User: What is the target, and where does the binder sit?

Advisor: It is a small CPxCG-related zinc finger protein from Pseudobacteriovorax antillogorgiicola, possibly just one domain. The site is a largely nonpolar helical face and nearby loops, flanked by acidic residues. All structures and binding outcomes here are computer predictions, not measurements.

User: Here is the target: MTCPRCQMDGKLKKRPFGEQAIAALVVWGELDQRLVDQPICEDCYEELRETLIERESEIPNAAQTVGQAS

And the starting 78-residue minibinder: SEEESIEEIIESLRQFERFLDAFLDNIIRRIREKRGGAGGSEDEIEREIQERKDNISDLKELFKERREAEIKELEELQ

Backbone model:
């Protein structure tokens, strides 16, 4: 399977990211909005997870459940 | 029940829109703090803010369309 985010061949995994985490990644330019519902490879998942952790302070506290995905 | 499912979809959309509005407020504040000090160009600051507003607007539309499709699918199962 070809990963739609990085174009590398590999096993694709349905992401466990919550909707608010996905929105943050899209706004930051880390994830194309066309990919919000598509599986990605493990390397892309790990990269996005690390970005969410690094930039967690930019995400509103009113969405306290955002950290469930990261 | 179908009506409970539709109401949950609508409520989740409204909660998500409120999150996006709060996220946009945080983004605008950080842009003004980082670039609004001495030496920042107001035209460049407002351009970047508009780009973020456009990104948020696109996300609102995307997730609204997906929820409307979910509701339509539930209605067609009746």
């Amino acid at each position: 399977m070809t990963c739609p985010r990085c174009q590398m061949d590999g096993k694709l995994k349905k992401r466990p990211f919550g909707e608010q985490a996905i929105a943050a990644l899209v706004v930051w330019g880390e994830l194309d909005q066309r990919l919000v519902d598509q599986p990605i490879c493990e390397d892309c998942y790990e990269e996005l997870r690390e970005t969410l952790i690094e930039r967690e302070s930019e995400i509103p506290n009113a969405a306290q459940t955002v950290g469930q995905a990261s | 029940s179908e009506e409970e499912s539709i109401e949950e979809i609508i409520e989740s959309l409204r909660q998500f829109e409120r999150f996006l509005d709060a996220f946009l407020d945080n983004i605008i504040r950080r842009i003004r703090e980082k670039r609004g000090g001495a030496g920042g160009s107001e035209d460049e600051i407002e351009r970047e803010i508009q780009e973020r507003k456009d990104n948020i607007s696109d996300l609102k539309e995307l997730f609204k369309e997906r929820r409307e499709a979910e509701i339509k699918e539930l209605e067609e199962l009746q």

How do they meet?

Advisor: The binder's first helix lays F16, F19 and F23 against target residues including Q20, A23, V27 and P60. Its second adds L59, L62 and F63. Binder R30, R66 and R67 form salt bridges with target E58, D37 and E19, respectively. Each mutant is compared with the parent sequence, the best design so far, and swaps always refer to the binder.

User: What do N26->Q, I27->M and R52->K do?

Advisor: Predicted affinity increases, and this mutant becomes the parent sequence. All three old residues only grazed the target. Q26 now hydrogen-bonds to the backbone of target E58 and rests on P60, M27 packs against target V27, and K52 hydrogen-bonds to that valine's backbone. Longer reach may help at 26 and 27, though no swap is tested alone.

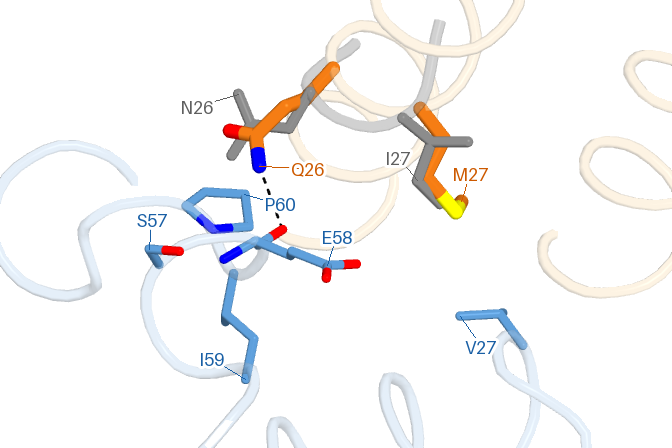
N26->Q and I27->M near target V27, E58 and P60, with old side chains gray, new ones orange and target residues blue. These views use one predicted model apiece and draw its polar contacts as dashes; the text goes by what most predictions agree on, which may be fewer bonds.

User: And F16->R, N55->F and F63->M?

Advisor: They are predicted to destabilize the complex greatly. F16 covered target E19, Q20 and A23, N55 lay against V27, and F63 against E19 and I22. No reliable pose emerges, so the new contacts are unknown.

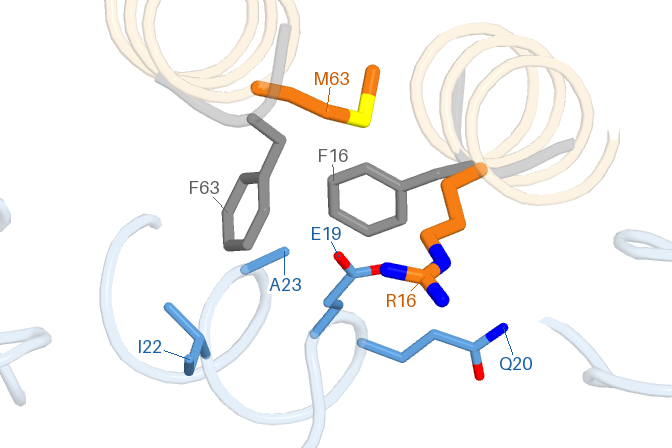
F16->R and F63->M, overlaid on the parent's pose, near target E19, Q20, I22 and A23.

User: What about F23->M, R30->V and L62->A?

Advisor: The set is predicted to be strongly deleterious. M23 still packs, trading target V27 for W28 and I59, and A62 remains marginal. V30 loses arginine's salt bridge to target E58 and hydrogen bond to the S57 backbone, while binder Q26 loses its hydrogen bond too. Losing both ring and polar links may explain the drop.

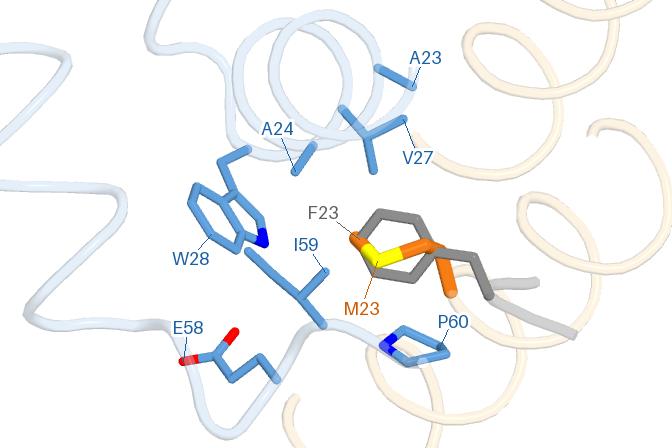
F23->M among target A24, V27, W28, I59 and P60.

User: How do D58->G and L62->F fare?

Advisor: They are predicted to be neutral, so the parent sequence stays. Both positions had only glancing contacts. G58's backbone hydrogen-bonds to target Q33 and F62 packs against V36 and D37, but binder R66 nears target R15, a like charge that may offset the gains.

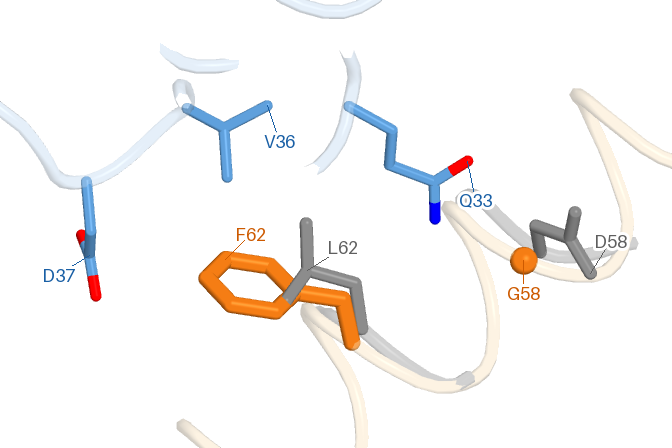
D58->G and L62->F beside target Q33, V36 and D37.

User: Suppose we take Q15->N, R30->I and R67->Y?

Advisor: Predicted affinity is essentially unchanged, and the swaps are not kept. N15 loses a faint touch on target G67. I30 keeps only the packing against target E58, while Y67 replaces the E19 salt bridge with a hydrogen bond and packing. Neither salt bridge appears indispensable, perhaps because binder Q26 and K52 also gain packing.

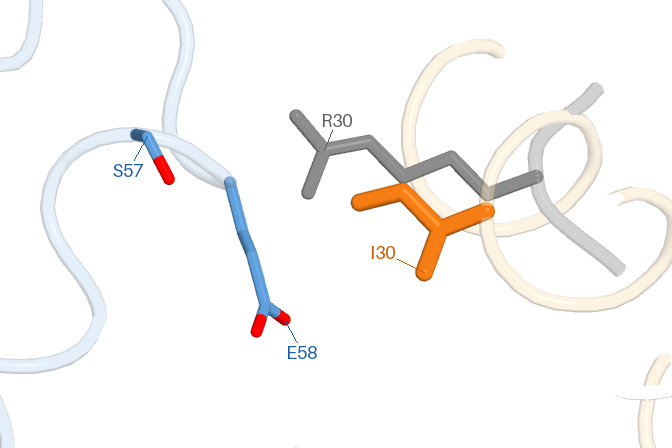
R30->I next to target S57 and E58.

User: What happens with R18->K and F23->D?

Advisor: Predicted affinity decreases sharply, with no dependable pose. R18 had no lasting contact, whereas F23 sat on target A24, V27 and P60. The likelier cause is the aspartate, since burying a charge among nonpolar groups is costly.

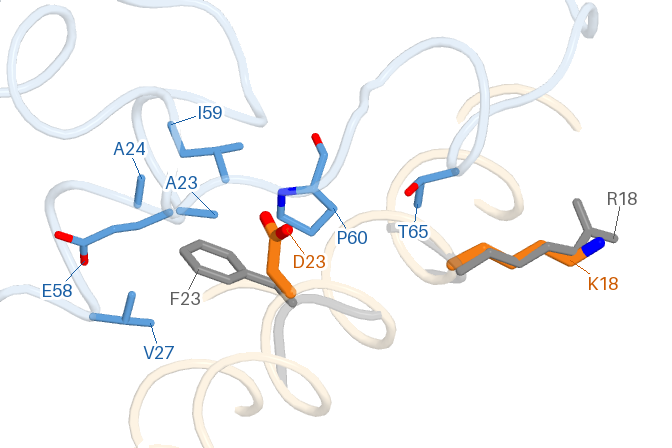
R18->K and F23->D, overlaid on the parent's pose, with target A24, V27 and P60.

User: And Q15->M, F19->T and I56->D?

Advisor: These are predicted to be highly deleterious, and the binder's placement becomes uncertain. Q15 and I56 only brushed the target, but F19 spanned target Q20, I59, P60 and T65. Threonine is probably too small for that, although D56 also brings a charge near target V27.

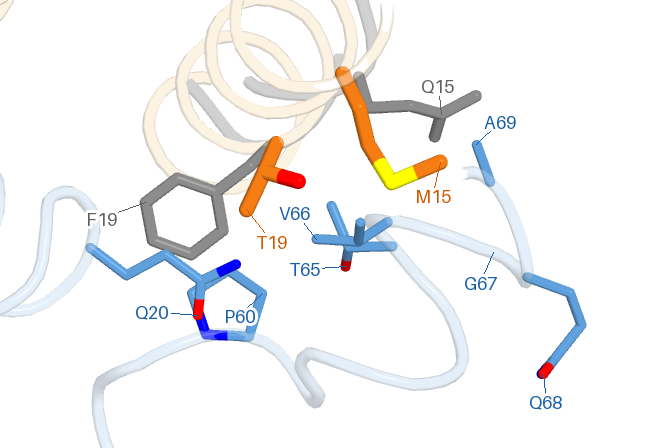
Q15->M and F19->T, overlaid on the parent's pose, near target Q20, P60, T65 and G67.

User: What do N55->E and I56->Y give?

Advisor: The pair is predicted to destabilize the complex severely. Y56 packs on target V27 more than isoleucine did, but E55 largely lets go of it, and binder Q26 slips off target P60. An acid may be a poor neighbor for this valine.

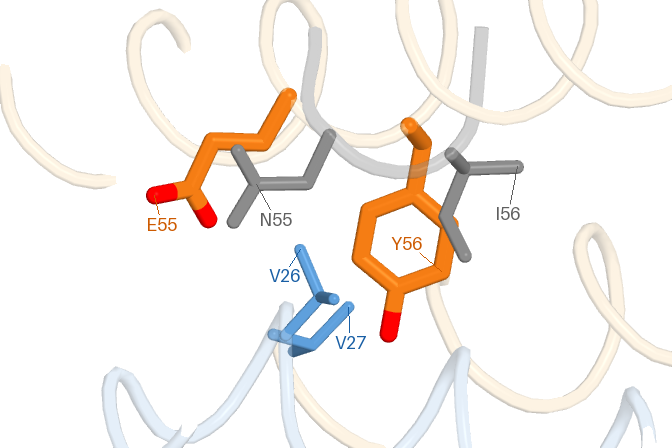
N55->E and I56->Y beside target V26 and V27.

User: How about F16->D and R67->V?

Advisor: Predicted affinity decreases steeply, and no trustworthy pose remains. Both old residues contacted target E19, F16 by packing and R67 by a salt bridge. Adding an acid there while removing a positive charge plausibly turns attraction into repulsion.

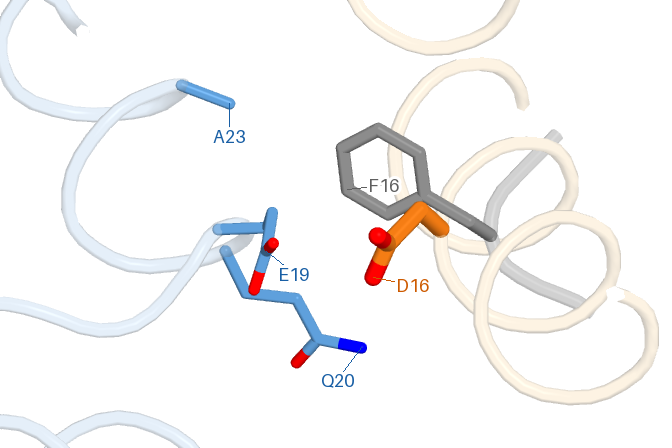
F16->D near target E19, Q20 and A23.

User: And K52->Y with R67->K?

Advisor: This mutant is predicted to be deleterious. K67 preserves the salt bridge to target E19, while Y52 packs against target V27 in place of hydrogen-bonding to its backbone. That lost bond is the more likely cost.

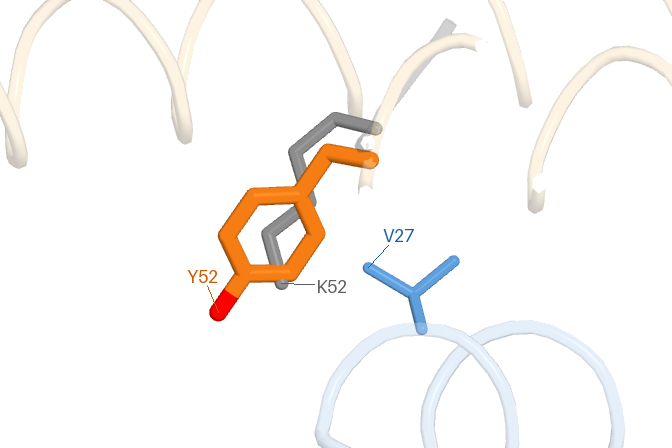
K52->Y beside target V27.

User: What follows from E11->S, Q15->M and F16->E?

Advisor: A large decrease in predicted affinity. Neither S11 nor M15 holds a contact, and their predecessors did little. E16 abandons phenylalanine's packing and sits near the like charge of target E19, which suggests repulsion.

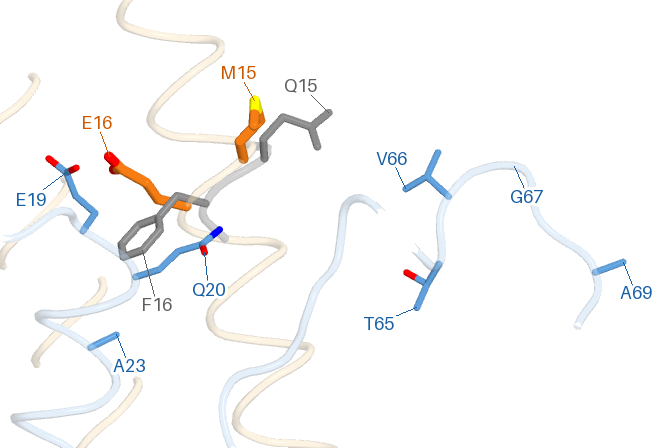
Q15->M and F16->E with target E19, Q20, A23 and G67.

User: What about I10->K and Q15->E?

Advisor: They are predicted to be neutral and are not carried forward. Position 10 has no stable contact either way, and E15 loses only a slight touch on target G67. Charges seem tolerated at these peripheral positions.

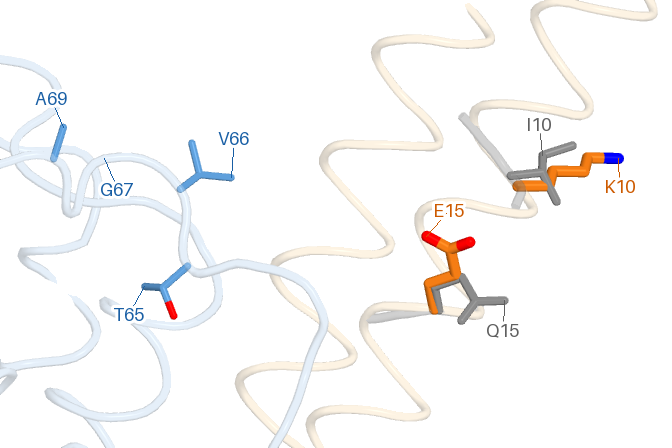
I10->K and Q15->E with target T65, V66, G67 and A69.

User: And F23->I with F63->R?

Advisor: Together they are predicted to destabilize the complex greatly, leaving no convincing pose. The two rings covered target A24, V27 and P60, and E19 and I22, respectively. Branched isoleucine and charged arginine may not replace those flat surfaces, but their effects cannot be separated.

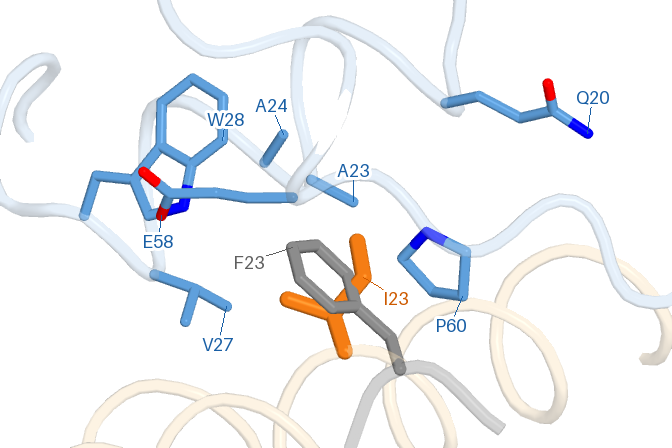
F23->I, overlaid on the parent's pose, among target A24, V27, W28 and P60.

User: How do N55->K and E76->A do?

Advisor: They are predicted to stabilize the complex, giving a new parent sequence. K55 keeps asparagine's packing on target V27 and adds a hydrogen bond to its backbone. Position 76 makes no steady contact before or after, so lysine is the probable contributor, its hydrocarbon stem suiting the valine and its amine a backbone carbonyl.

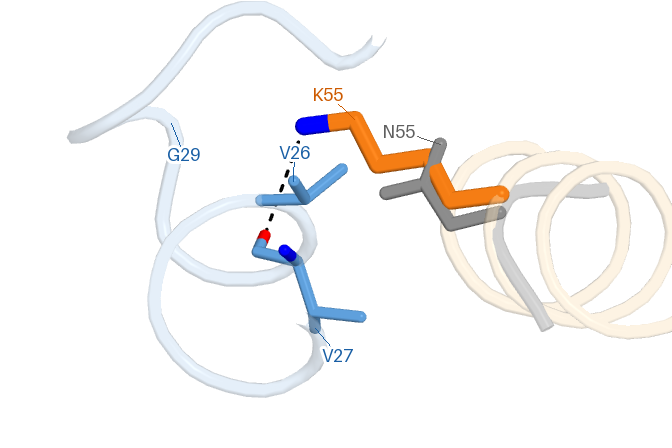
N55->K near target V26, V27 and G29.

User: What about K52->W and K55->Q?

Advisor: Predicted affinity decreases a great deal. Both lysines hydrogen-bonded to the backbone of target V27. W52 only packs there, and Q55 just skims target V26 and Q33. Bulk apparently does not make up for those bonds.

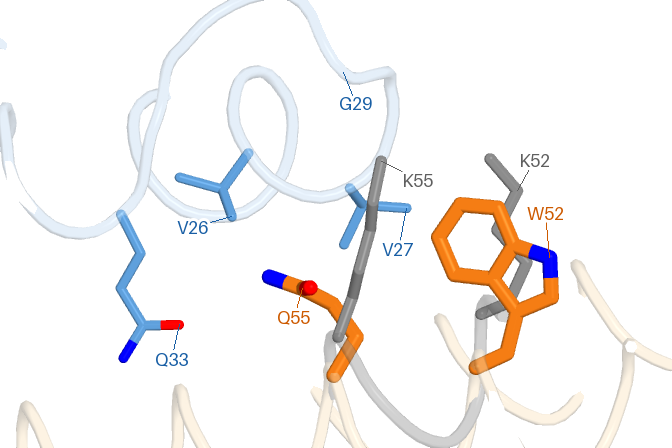
K52->W and K55->Q around target V26, V27 and Q33.

User: And L20->F with R30->I?

Advisor: The combination is predicted to be deleterious. F20 presses on target A23, which leucine hardly reached, but binder F16 loses A23 and binder F23 loses target W28. I30 gives up the salt bridge to target E58. Since that swap was tolerated in an earlier mutant, crowding by F20 may be the problem.

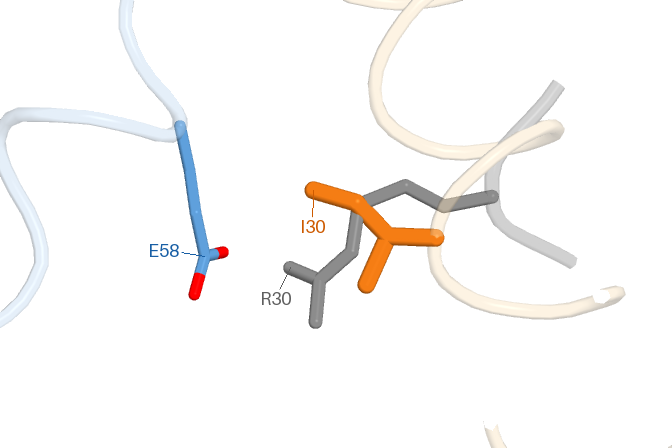
R30->I beside target E58.

User: What do F16->L, K34->R and L62->F do?

Advisor: They are predicted to be beneficial, and the mutant becomes the parent sequence. L16 retains only target E19 from phenylalanine's contacts, and position 34 stays off the interface. F62 turns a light touch on target Q33 and V36 into packing, and binder R66 gains a salt bridge to E19. L62->F was also in a neutral mutant, so the gain may depend on the combination.

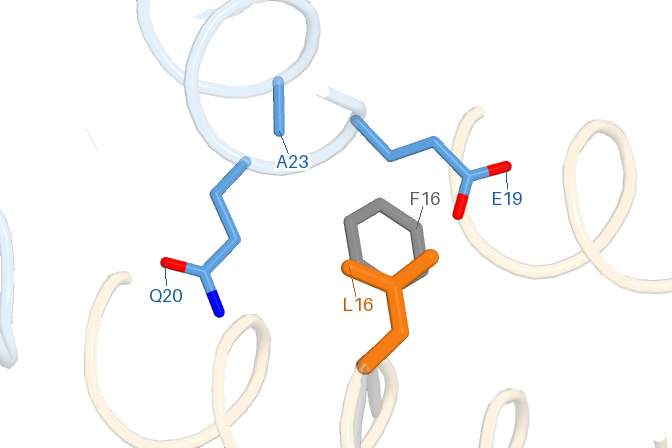
F16->L near target E19, Q20 and A23.

User: How about L16->M, A22->G and K55->E?

Advisor: These are predicted to be strongly deleterious. M16 adds packing on target Q20 and A23, but G22 nearly loses target P60, and E55 detaches from V27. Binder Q26 and K52 lose their hydrogen bonds to the target backbone as well. Those losses probably outweigh the added packing, and glycine may also loosen the helix.

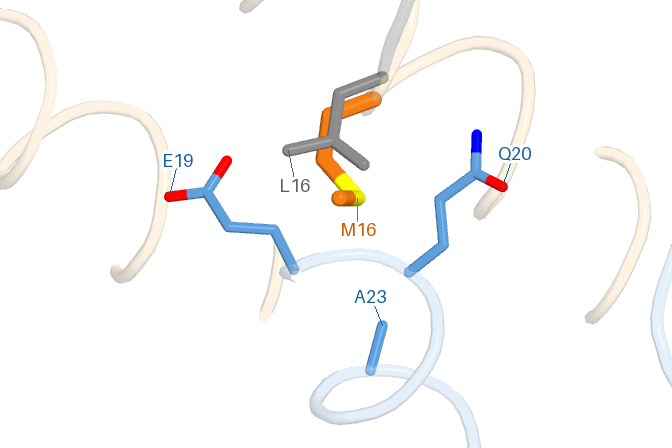
L16->M near target E19, Q20 and A23.

User: And L16->F, F19->Y and I56->M?

Advisor: Predicted affinity decreases sharply. F16 regains target Q20 and A23, Y19 keeps its packing and adds a hydrogen bond to the Q20 backbone, and M56 settles against target V27. Binder R66 loses its salt bridge to target E19, but the contacts otherwise do little to explain so large a drop.

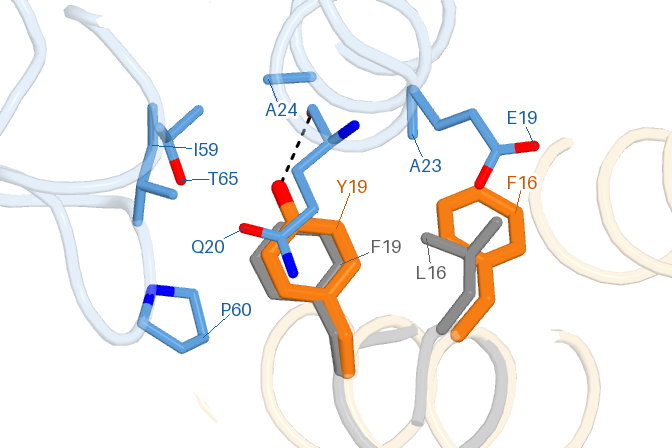
L16->F and F19->Y with target E19, Q20, A23, I59 and P60.

User: Which design is best overall?

Advisor: The one carrying F16->L, N26->Q, I27->M, K34->R, R52->K, N55->K, L62->F and E76->A. It has a confidently modelled interface and is predicted to bind far better than the start.

Its sequence is: SEEESIEEIIESLRQLERFLDAFLDQMIRRIRERRGGAGGSEDEIEREIQEKKDKISDLKEFFKERREAEIKELEALQ

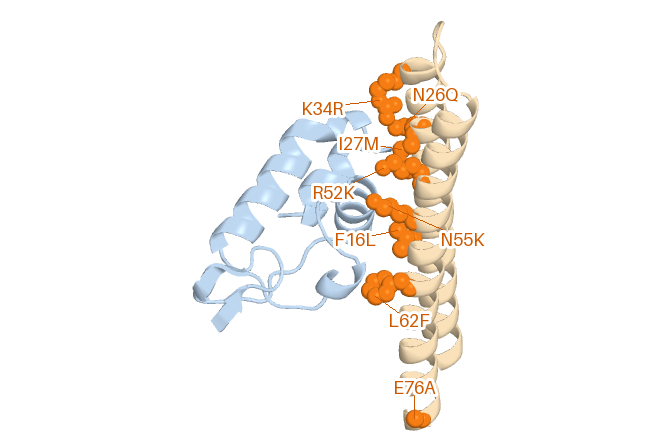
The final complex, with the target pale blue, the binder pale orange and side chains that differ from the start as orange spheres.

User: So what does this target want from a binder?

Advisor: The predictions favor a nonpolar core, with binder F19 and F23 around target P60, supported by A22, M27, L59, F62 and F63, and leucine or phenylalanine at 16. Around it they favor hydrogen-bond donors: lysines at 52 and 55 for the backbone of target V27, and Q26 and R30 for that of target E58. Binder R66 and R67 complement target E19 and D37, although R67 and R30 look replaceable in some settings.

They disfavor charges at 16 and 23, an acid at 55, aromatics at 52, and replacing F19 or F23, with the caution that these swaps all came alongside others. Extra packing offers little predicted benefit when it costs the surrounding hydrogen bonds.